# Minibinder variants against a bacterial helix-turn-helix transcriptional regulator

The target is a bacterial helix-turn-helix transcriptional regulator, or possibly one domain of it.

Target sequence: MNLAKLRGVLAEKGITQRELAKKLGLTTKSVNAKLNGRCKISVDEAASMSKILELKEPSRIFFD

Starting binder sequence: SEAEVEKELKKLFEKARKEILAAALKSDKTAQKVVDKYKKLAKELVEKYLGDDQKKLKKVYFKLIDIILDGMKKAAIKAAAAQ

The two are predicted to dock like this:
Amino acid sequence: MNLAKLRGVLAEKGITQRELAKKLGLTTKSVNAKLNGRCKISVDEAASMSKILELKEPSRIFFD
Amino acid sequence: SEAEVEKELKKLFEKARKEILAAALKSDKTAQKVVDKYKKLAKELVEKYLGDDQKKLKKVYFKLIDIILDGMKKAAIKAAAAQ
């Protein structure tokens, strides 16, 4: 999983971790932990992130 | 197991990306046929490594597989149009 690329997409789109947390139904603390590799990103969350962030190649992030 | 699904899907998606690009150079219809092939193969991998008690998890993988392979087709068609 390429968390640096995922964080890079957030920065590029100007989406804060707080905004992403709201869209996922998670706390900001949970999203921060996931983006820093302290918690696993579930398959359901990966699917949701792919849609929310309009990821062009989600496999390069989640199946790297 | 989920770990084995992820390992096998990684290999399959690497292969799919190359074949979808090659197909998109021929036509959009050829690319869609390859996408449909890999959707079936990827979902069969999920069925192979996850049990009947994991139906919700399987459905989430099927959704993510569709998102990924449809995205690969869009990227490949765009790359082919730039040729």
């Amino acid at each position: 999983m390429n968390l640096a690329k995922l964080r890079g997409v957030l920065a590029e789109k100007g989406i804060t971790q707080r905004e992403l947390a709201k869209k996922l139904g998670l706390t900001t603390k949970s999203v921060n932990a996931k983006l820093n590799g302290r918690c696993k990103i579930s398959v359901d969350e990966a699917a949701s992130m792919s849609k929310i962030l309009e990821l062009k190649e989600p496999s390069r992030i989640f199946f790297d | 197991s989920e770990a084995e699904v992820e390992k096998e899907l990684k290999k399959l998606f690497e292969k799919a990306r190359k074949e979808i690009l090659a197909a998109a150079l021929k036509s959009d219809k050829t690319a869609q046929k390859v996408v449909d092939k890999y959707k079936k193969l990827a979902k069969e991998l999920v069925e192979k490594y996850l049990g009947d008690d994991q139906k919700k998890l399987k459905k989430v993988y099927f959704k993510l597989i569709d998102i990924i392979l449809d995205g690969m087709k869009k990227a490949a068609i765009k790359a082919a149009a730039a040729q």

All structures and binding effects here are computed rather than measured, and they may be mistaken.

1. Y61M is predicted to cause a large loss in complex formation relative to the template, meaning the best design so far (here, the starting binder). Y61, on binder helix 3, rests against target V43, and with methionine in its place the binder has no reliable position on the target. A flexible chain may be a poor substitute for the broad, rigid ring. The template keeps Y61.

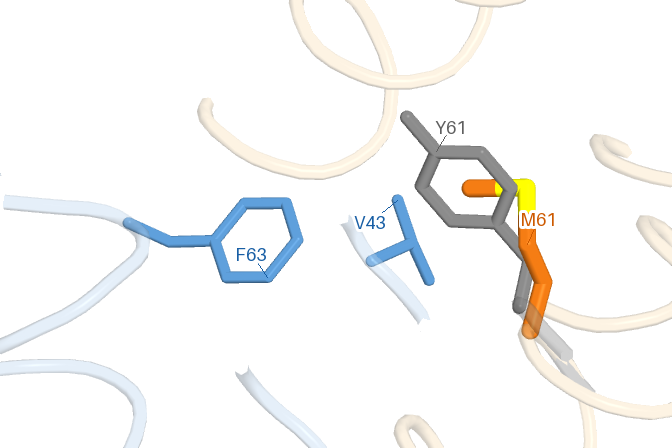
Y61M beside target V43 and F63, with the old side chain in gray, the new one in orange and target residues in blue. Dashes in these pictures mark polar contacts in a single prediction; the description keeps to bonds found in a majority of the models.

2. K10N/Y61L may well bind far less tightly than the template, according to the prediction. K10, on binder helix 1, lies against target F63 and D64, and asparagine shortens its reach and removes its charge. Leucine replaces the binder's aromatic ring next to target V43. No dependable complex emerges, and both mutations are dropped. Given candidate 1, losing Y61 could be enough, so the effect of K10N stays unknown.

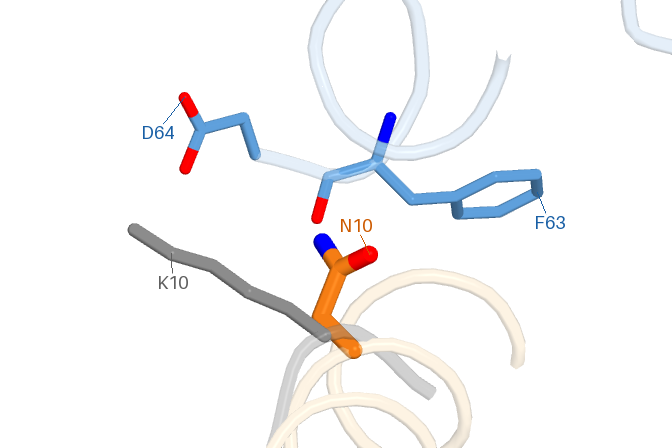
K10N with target F63 and D64.

3. L9I/I68S looks like neither a better nor a worse binder than the template in the model. On binder helix 1, I9 touches target F63 as leucine does. On helix 3, S68 trades the isoleucine's packing against target P58, S59 and F63 for a hydrogen bond to the S59 backbone. Binder L57, Y61 and L64 pick up target V43, F63 and P58 respectively, while binder I67 loses target K51. These changes may offset one another, and the template stays as it is.

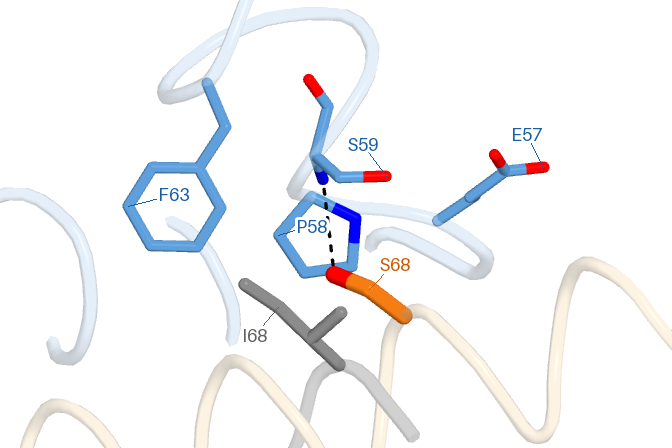
I68S with target E57, P58, S59 and F63.

4. For E6D/A75E, the predicted consequence is a gain in complex formation. D6, on binder helix 1, keeps both the negative charge and the contact with target F63. On helix 3, A75 only grazes target E57, whereas the longer E75 lies against target K56. That added reach toward a lysine is a plausible source of the gain, though this candidate cannot separate the mutations. Both enter the template.

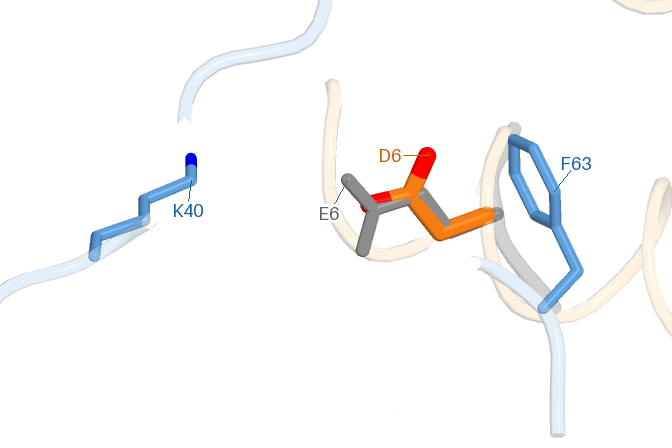
E6D with target K40 and F63.

5. Taken alone, L9A is expected to bind less tightly than the new template. Alanine at this helix 1 position still touches target F63, but it offers much less nonpolar surface than leucine. It probably covers the ring less well, which fits the tolerance of the similarly sized isoleucine in candidate 3. L9 is retained.

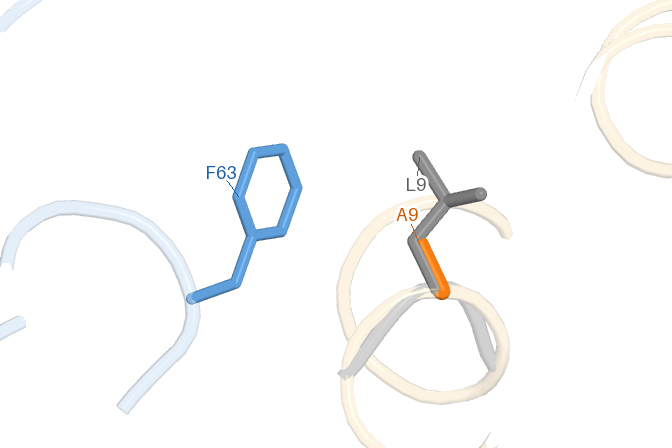
L9A with target F63.

6. F13N/M72T looks like a much worse binder than the template, with no convincing placement in the prediction. In the template, binder F13 on helix 1 sits against target S59 and F63, while binder M72 on helix 3 just brushes S59. Swapping an aromatic ring for a small polar amide beside target F63 seems the likelier cause, although neither mutation is tested alone. Neither is kept.

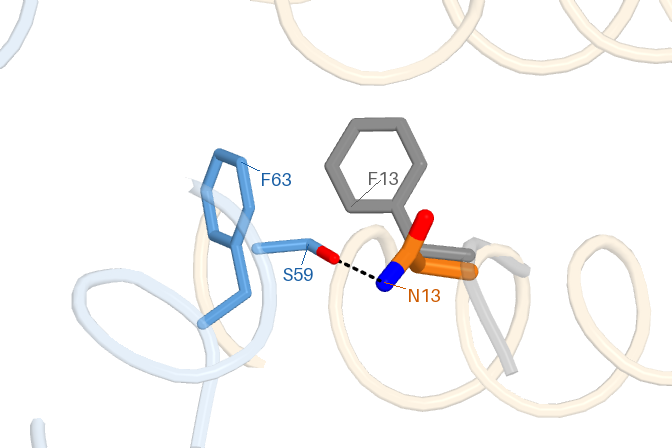
F13N with target S59 and F63.

7. E2Y/D6E brings a large computed loss in binding. E2, near the start of binder helix 1, forms a salt bridge with target K40, while the uncharged tyrosine finds no lasting contact. Binder position 6 returns to its original glutamate and still touches target F63. The missing charge pair offers an explanation, but the reversal may also undo part of the gain in candidate 4. The template keeps E2 and D6.

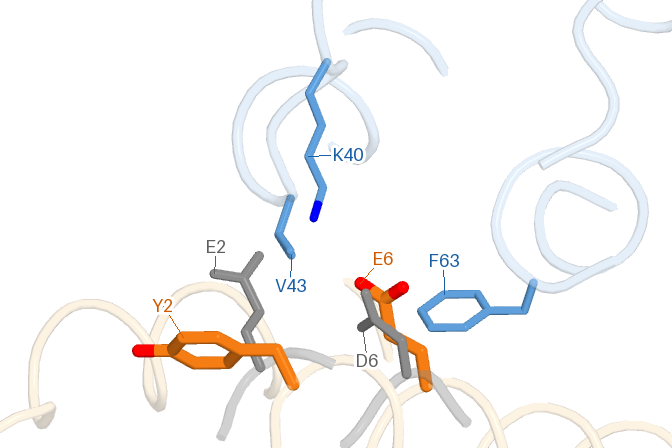
E2Y/D6E with target K40, V43 and F63.

8. I68V/E75D is predicted to bind far less tightly than the template. Each mutation trims one carbon from a side chain on binder helix 3, where I68 meets target P58, S59 and F63 and E75 meets target K56. The changes look conservative, yet the model cannot place the binder with confidence. Since position 68 accepts serine in candidate 3, suspicion falls more on E75D. Both are discarded.

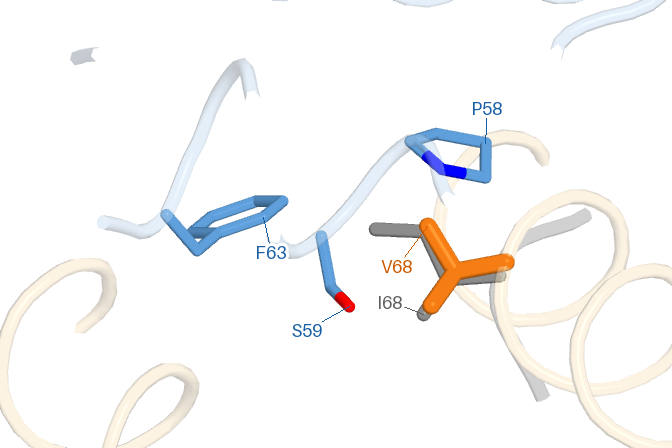
I68V with target P58, S59 and F63.

9. K10L/E75R comes out of the prediction as a much worse binder than the template, without a trustworthy bound arrangement. Leucine removes the positive charge of binder K10, which lies against target F63 and the acidic D64. Arginine reverses the charge of binder E75, next to the basic target K56. Either change could spoil the local electrostatic match, and neither is carried forward.

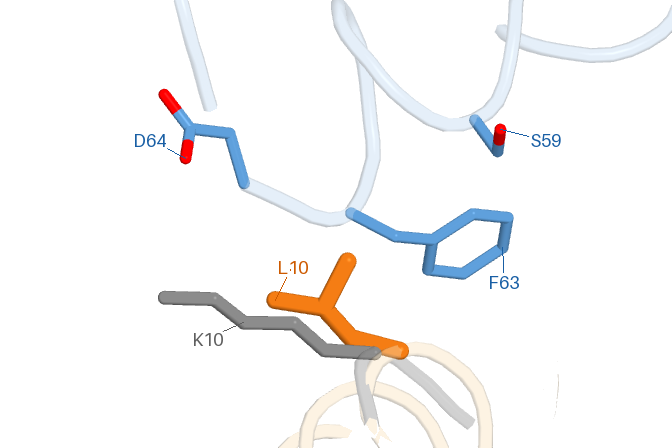
K10L with target S59, F63 and D64.

10. The modelled effect of K63R/G71Q on complex formation is a gain. Both positions are on binder helix 3, where K63 has no persistent target contact and G71 scarcely reaches target K56. R63 forms a salt bridge with target D44 and leans on A47, while Q71 lies against target K56 and P58. Two little-used positions thus join the interface, and either or both may account for the improvement. This candidate becomes the template.

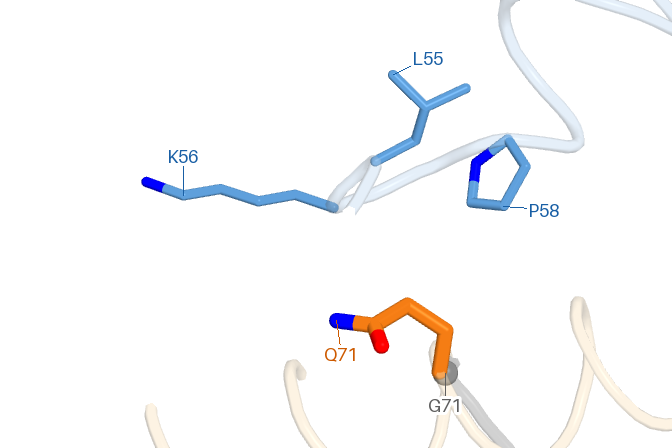
G71Q with target L55, K56 and P58.

11. L64W/M72S may well bind much more weakly than the template, the model suggests. Binder L64, on helix 3, nestles among target V43, A46, A47 and F63. Tryptophan keeps these neighbors, adds target F62 and hydrogen-bonds to target S50, while binder S72 gives up methionine's faint contact with target S59. Elsewhere, binder R17 moves from target R60 to E57, and binder L57 and R63 gain target V43 and S48 respectively. However, binder E2 loses its salt bridge to target K40, and binder K10 leaves target D64. The bulky ring may displace helix 1, at a cost the added contacts do not repay. The template is unchanged.

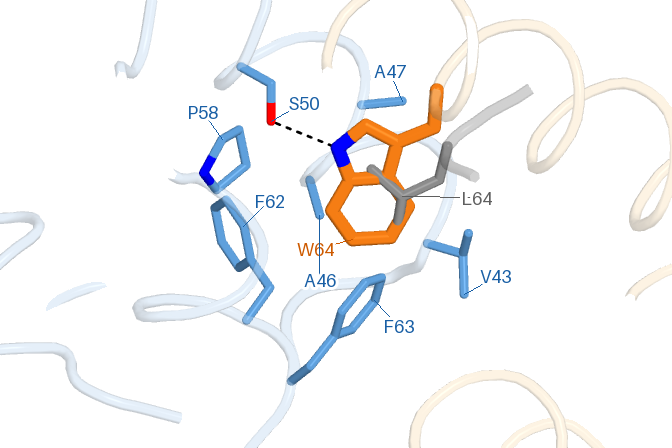
L64W with target V43, A46, A47, S50, P58, F62 and F63.

12. E75A looks like a worse binder than the template in the prediction. Alanine cannot maintain the glutamate's contact with target K56, and other losses run along binder helix 3: Q71 also leaves K56, R63 loses its salt bridge to target D44, and Y61 parts from target F63. This single reversal supports a contribution from E75 itself, perhaps in holding the helix in position. E75 stays.

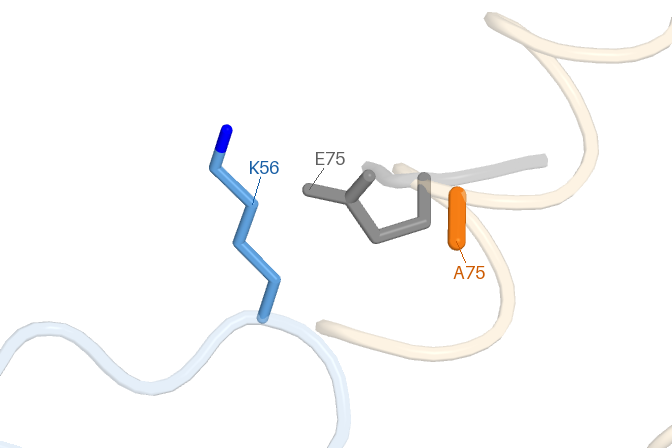
E75A with target K56.

13. Y61N/Q71Y carries a large predicted loss, and no well-defined complex results. In the template, binder Y61 touches target V43 and F63, and binder Q71 touches target K56 and P58. As in candidates 1 and 2, removal of the Y61 ring could be sufficient explanation, so the result says little about tyrosine at position 71. Neither mutation is adopted.

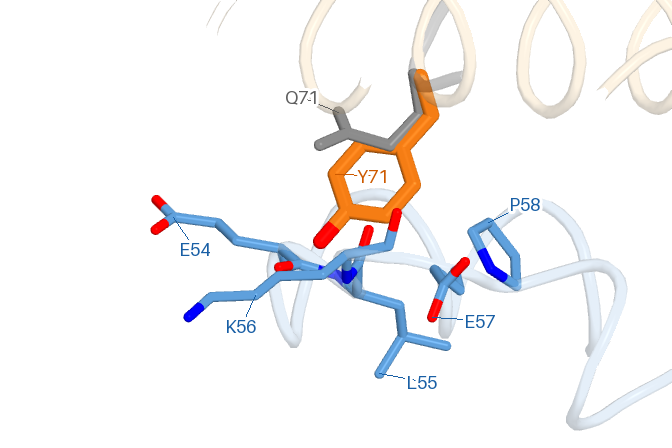
Q71Y, with the variant laid onto the template's pose, beside target E54, L55, K56, E57 and P58.

14. Taken alone, E75D is expected to bind far less tightly than the template. Aspartate keeps the charge of binder E75, which rests on target K56, but the binder no longer settles into a reliable position. Negative charge is evidently not enough, and this mutation could account for candidate 8. Shorter reach may matter, though the contacts do not explain why aspartate fares worse than alanine. The template keeps its glutamate.

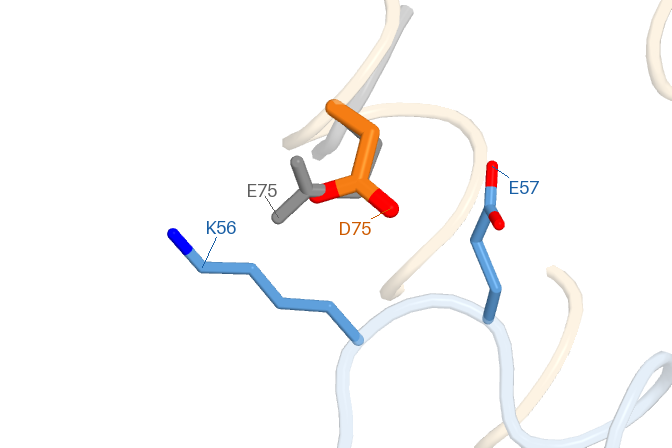
E75D with target K56 and E57.

15. R17W/E75R is modelled as a much worse binder than the template. R17, on binder helix 1, lies against target R60 despite their like charges, and tryptophan removes that repulsion but makes no stable contact of its own. Binder R75 exchanges target K56 for packing and a salt bridge with target E57, which also brings it near the positive target R60. Lost packing or the new repulsion may outweigh the salt bridge. Both mutations are dropped.

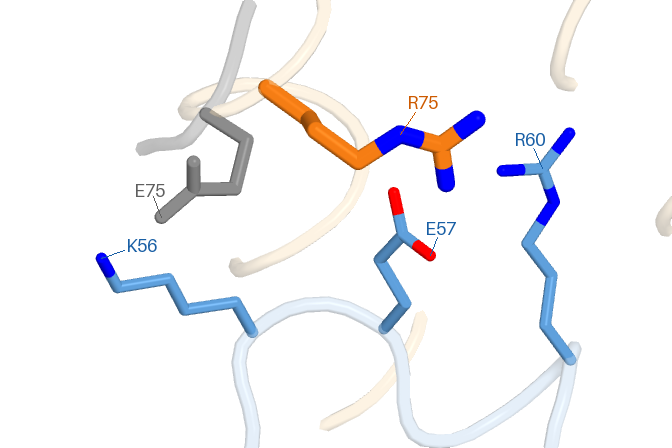
E75R with target K56, E57 and R60.

16. For I67Q/I68L, the computed consequence is a large loss in binding. On binder helix 3, I67 lies against target A47 and K51, while glutamine keeps K51 and hydrogen-bonds to the A47 backbone. Binder L68 retains target P58, S59 and F63. Binder Q71 gains a hydrogen bond to the target K56 backbone, but binder Y61 loses target F63, and binder R63 loses target D44 and A47. The altered polarity or branching may seat the helix less well. The template keeps both isoleucines.

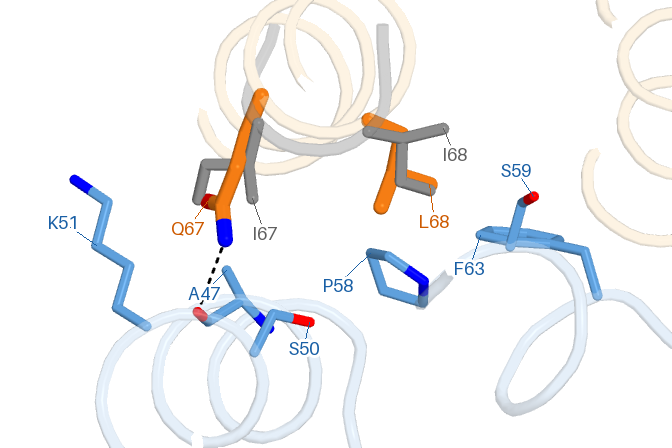
I67Q/I68L with target A47, S50, K51, P58, S59 and F63.

17. V60A on its own may well bind more tightly than the template, according to the prediction. Alanine on binder helix 3 touches target V43 and D44 just as valine does. Nearby, binder L57 now reaches target V43, and binder R63 adds a hydrogen bond to target S48. The smaller side chain may let the binder and target helices fit together more closely. V60A is kept.

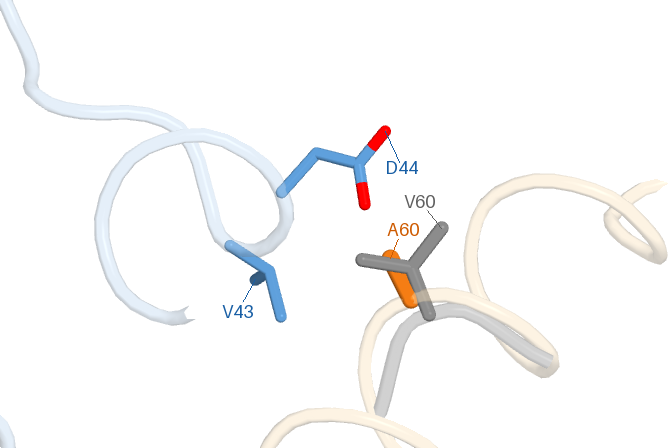
V60A with target V43 and D44.

The best design overall is candidate 17, which carries E6D/V60A/K63R/G71Q/A75E. It is predicted to bind far better than the starting binder, and its interface is modelled with confidence.

Final binder sequence: SEAEVDKELKKLFEKARKEILAAALKSDKTAQKVVDKYKKLAKELVEKYLGDDQKKLKKAYFRLIDIILDQMKKEAIKAAAAQ

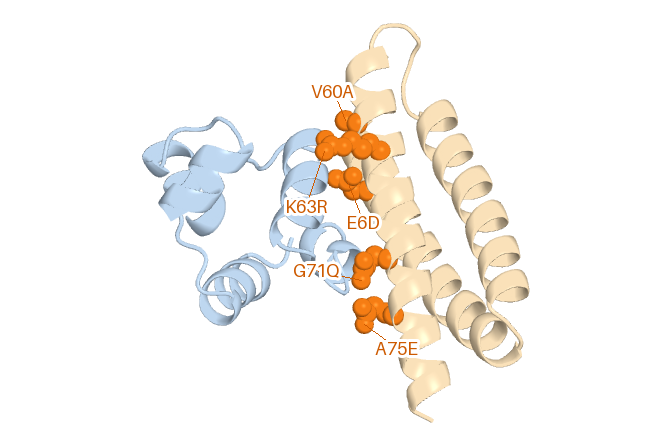
The whole final complex, with the target in pale blue, the binder in pale orange and the side chains that differ from the start as orange spheres.

Against this target, the predictions favor a binder that surrounds target F63 and the nearby V43, A46, A47 and P58 with well-fitted, largely nonpolar side chains. Binder helix 1 supplies a sizeable aliphatic residue at position 9 and an aromatic one at 13, and helix 3 supplies Y61, L64, I67 and I68. Single mutations support the ring at 61, the bulk at 9 and a small alanine at 60. Evidence for the others comes from paired mutations, and position 68 accepts a hydrogen-bonding serine in one such pair.

Around this core, the favored side chains are mostly long and polar. Binder E2 pairs with target K40, binder K10 lies by target D64, and binder R63 engages target D44 and S48. Binder Q71 and E75 both meet target K56, and glutamate is preferred to every other residue tried at 75.

The predictions argue against replacing Y61 with a nonaromatic residue, shrinking L9 or shortening E75, even with its charge preserved. Less directly, they disfavor losing the binder's acid at 2 or ring at 13, and placing tryptophan at 64 or arginine at 75. A new hydrogen bond or salt bridge is no guarantee of better predicted binding, especially when existing contacts are lost along with it.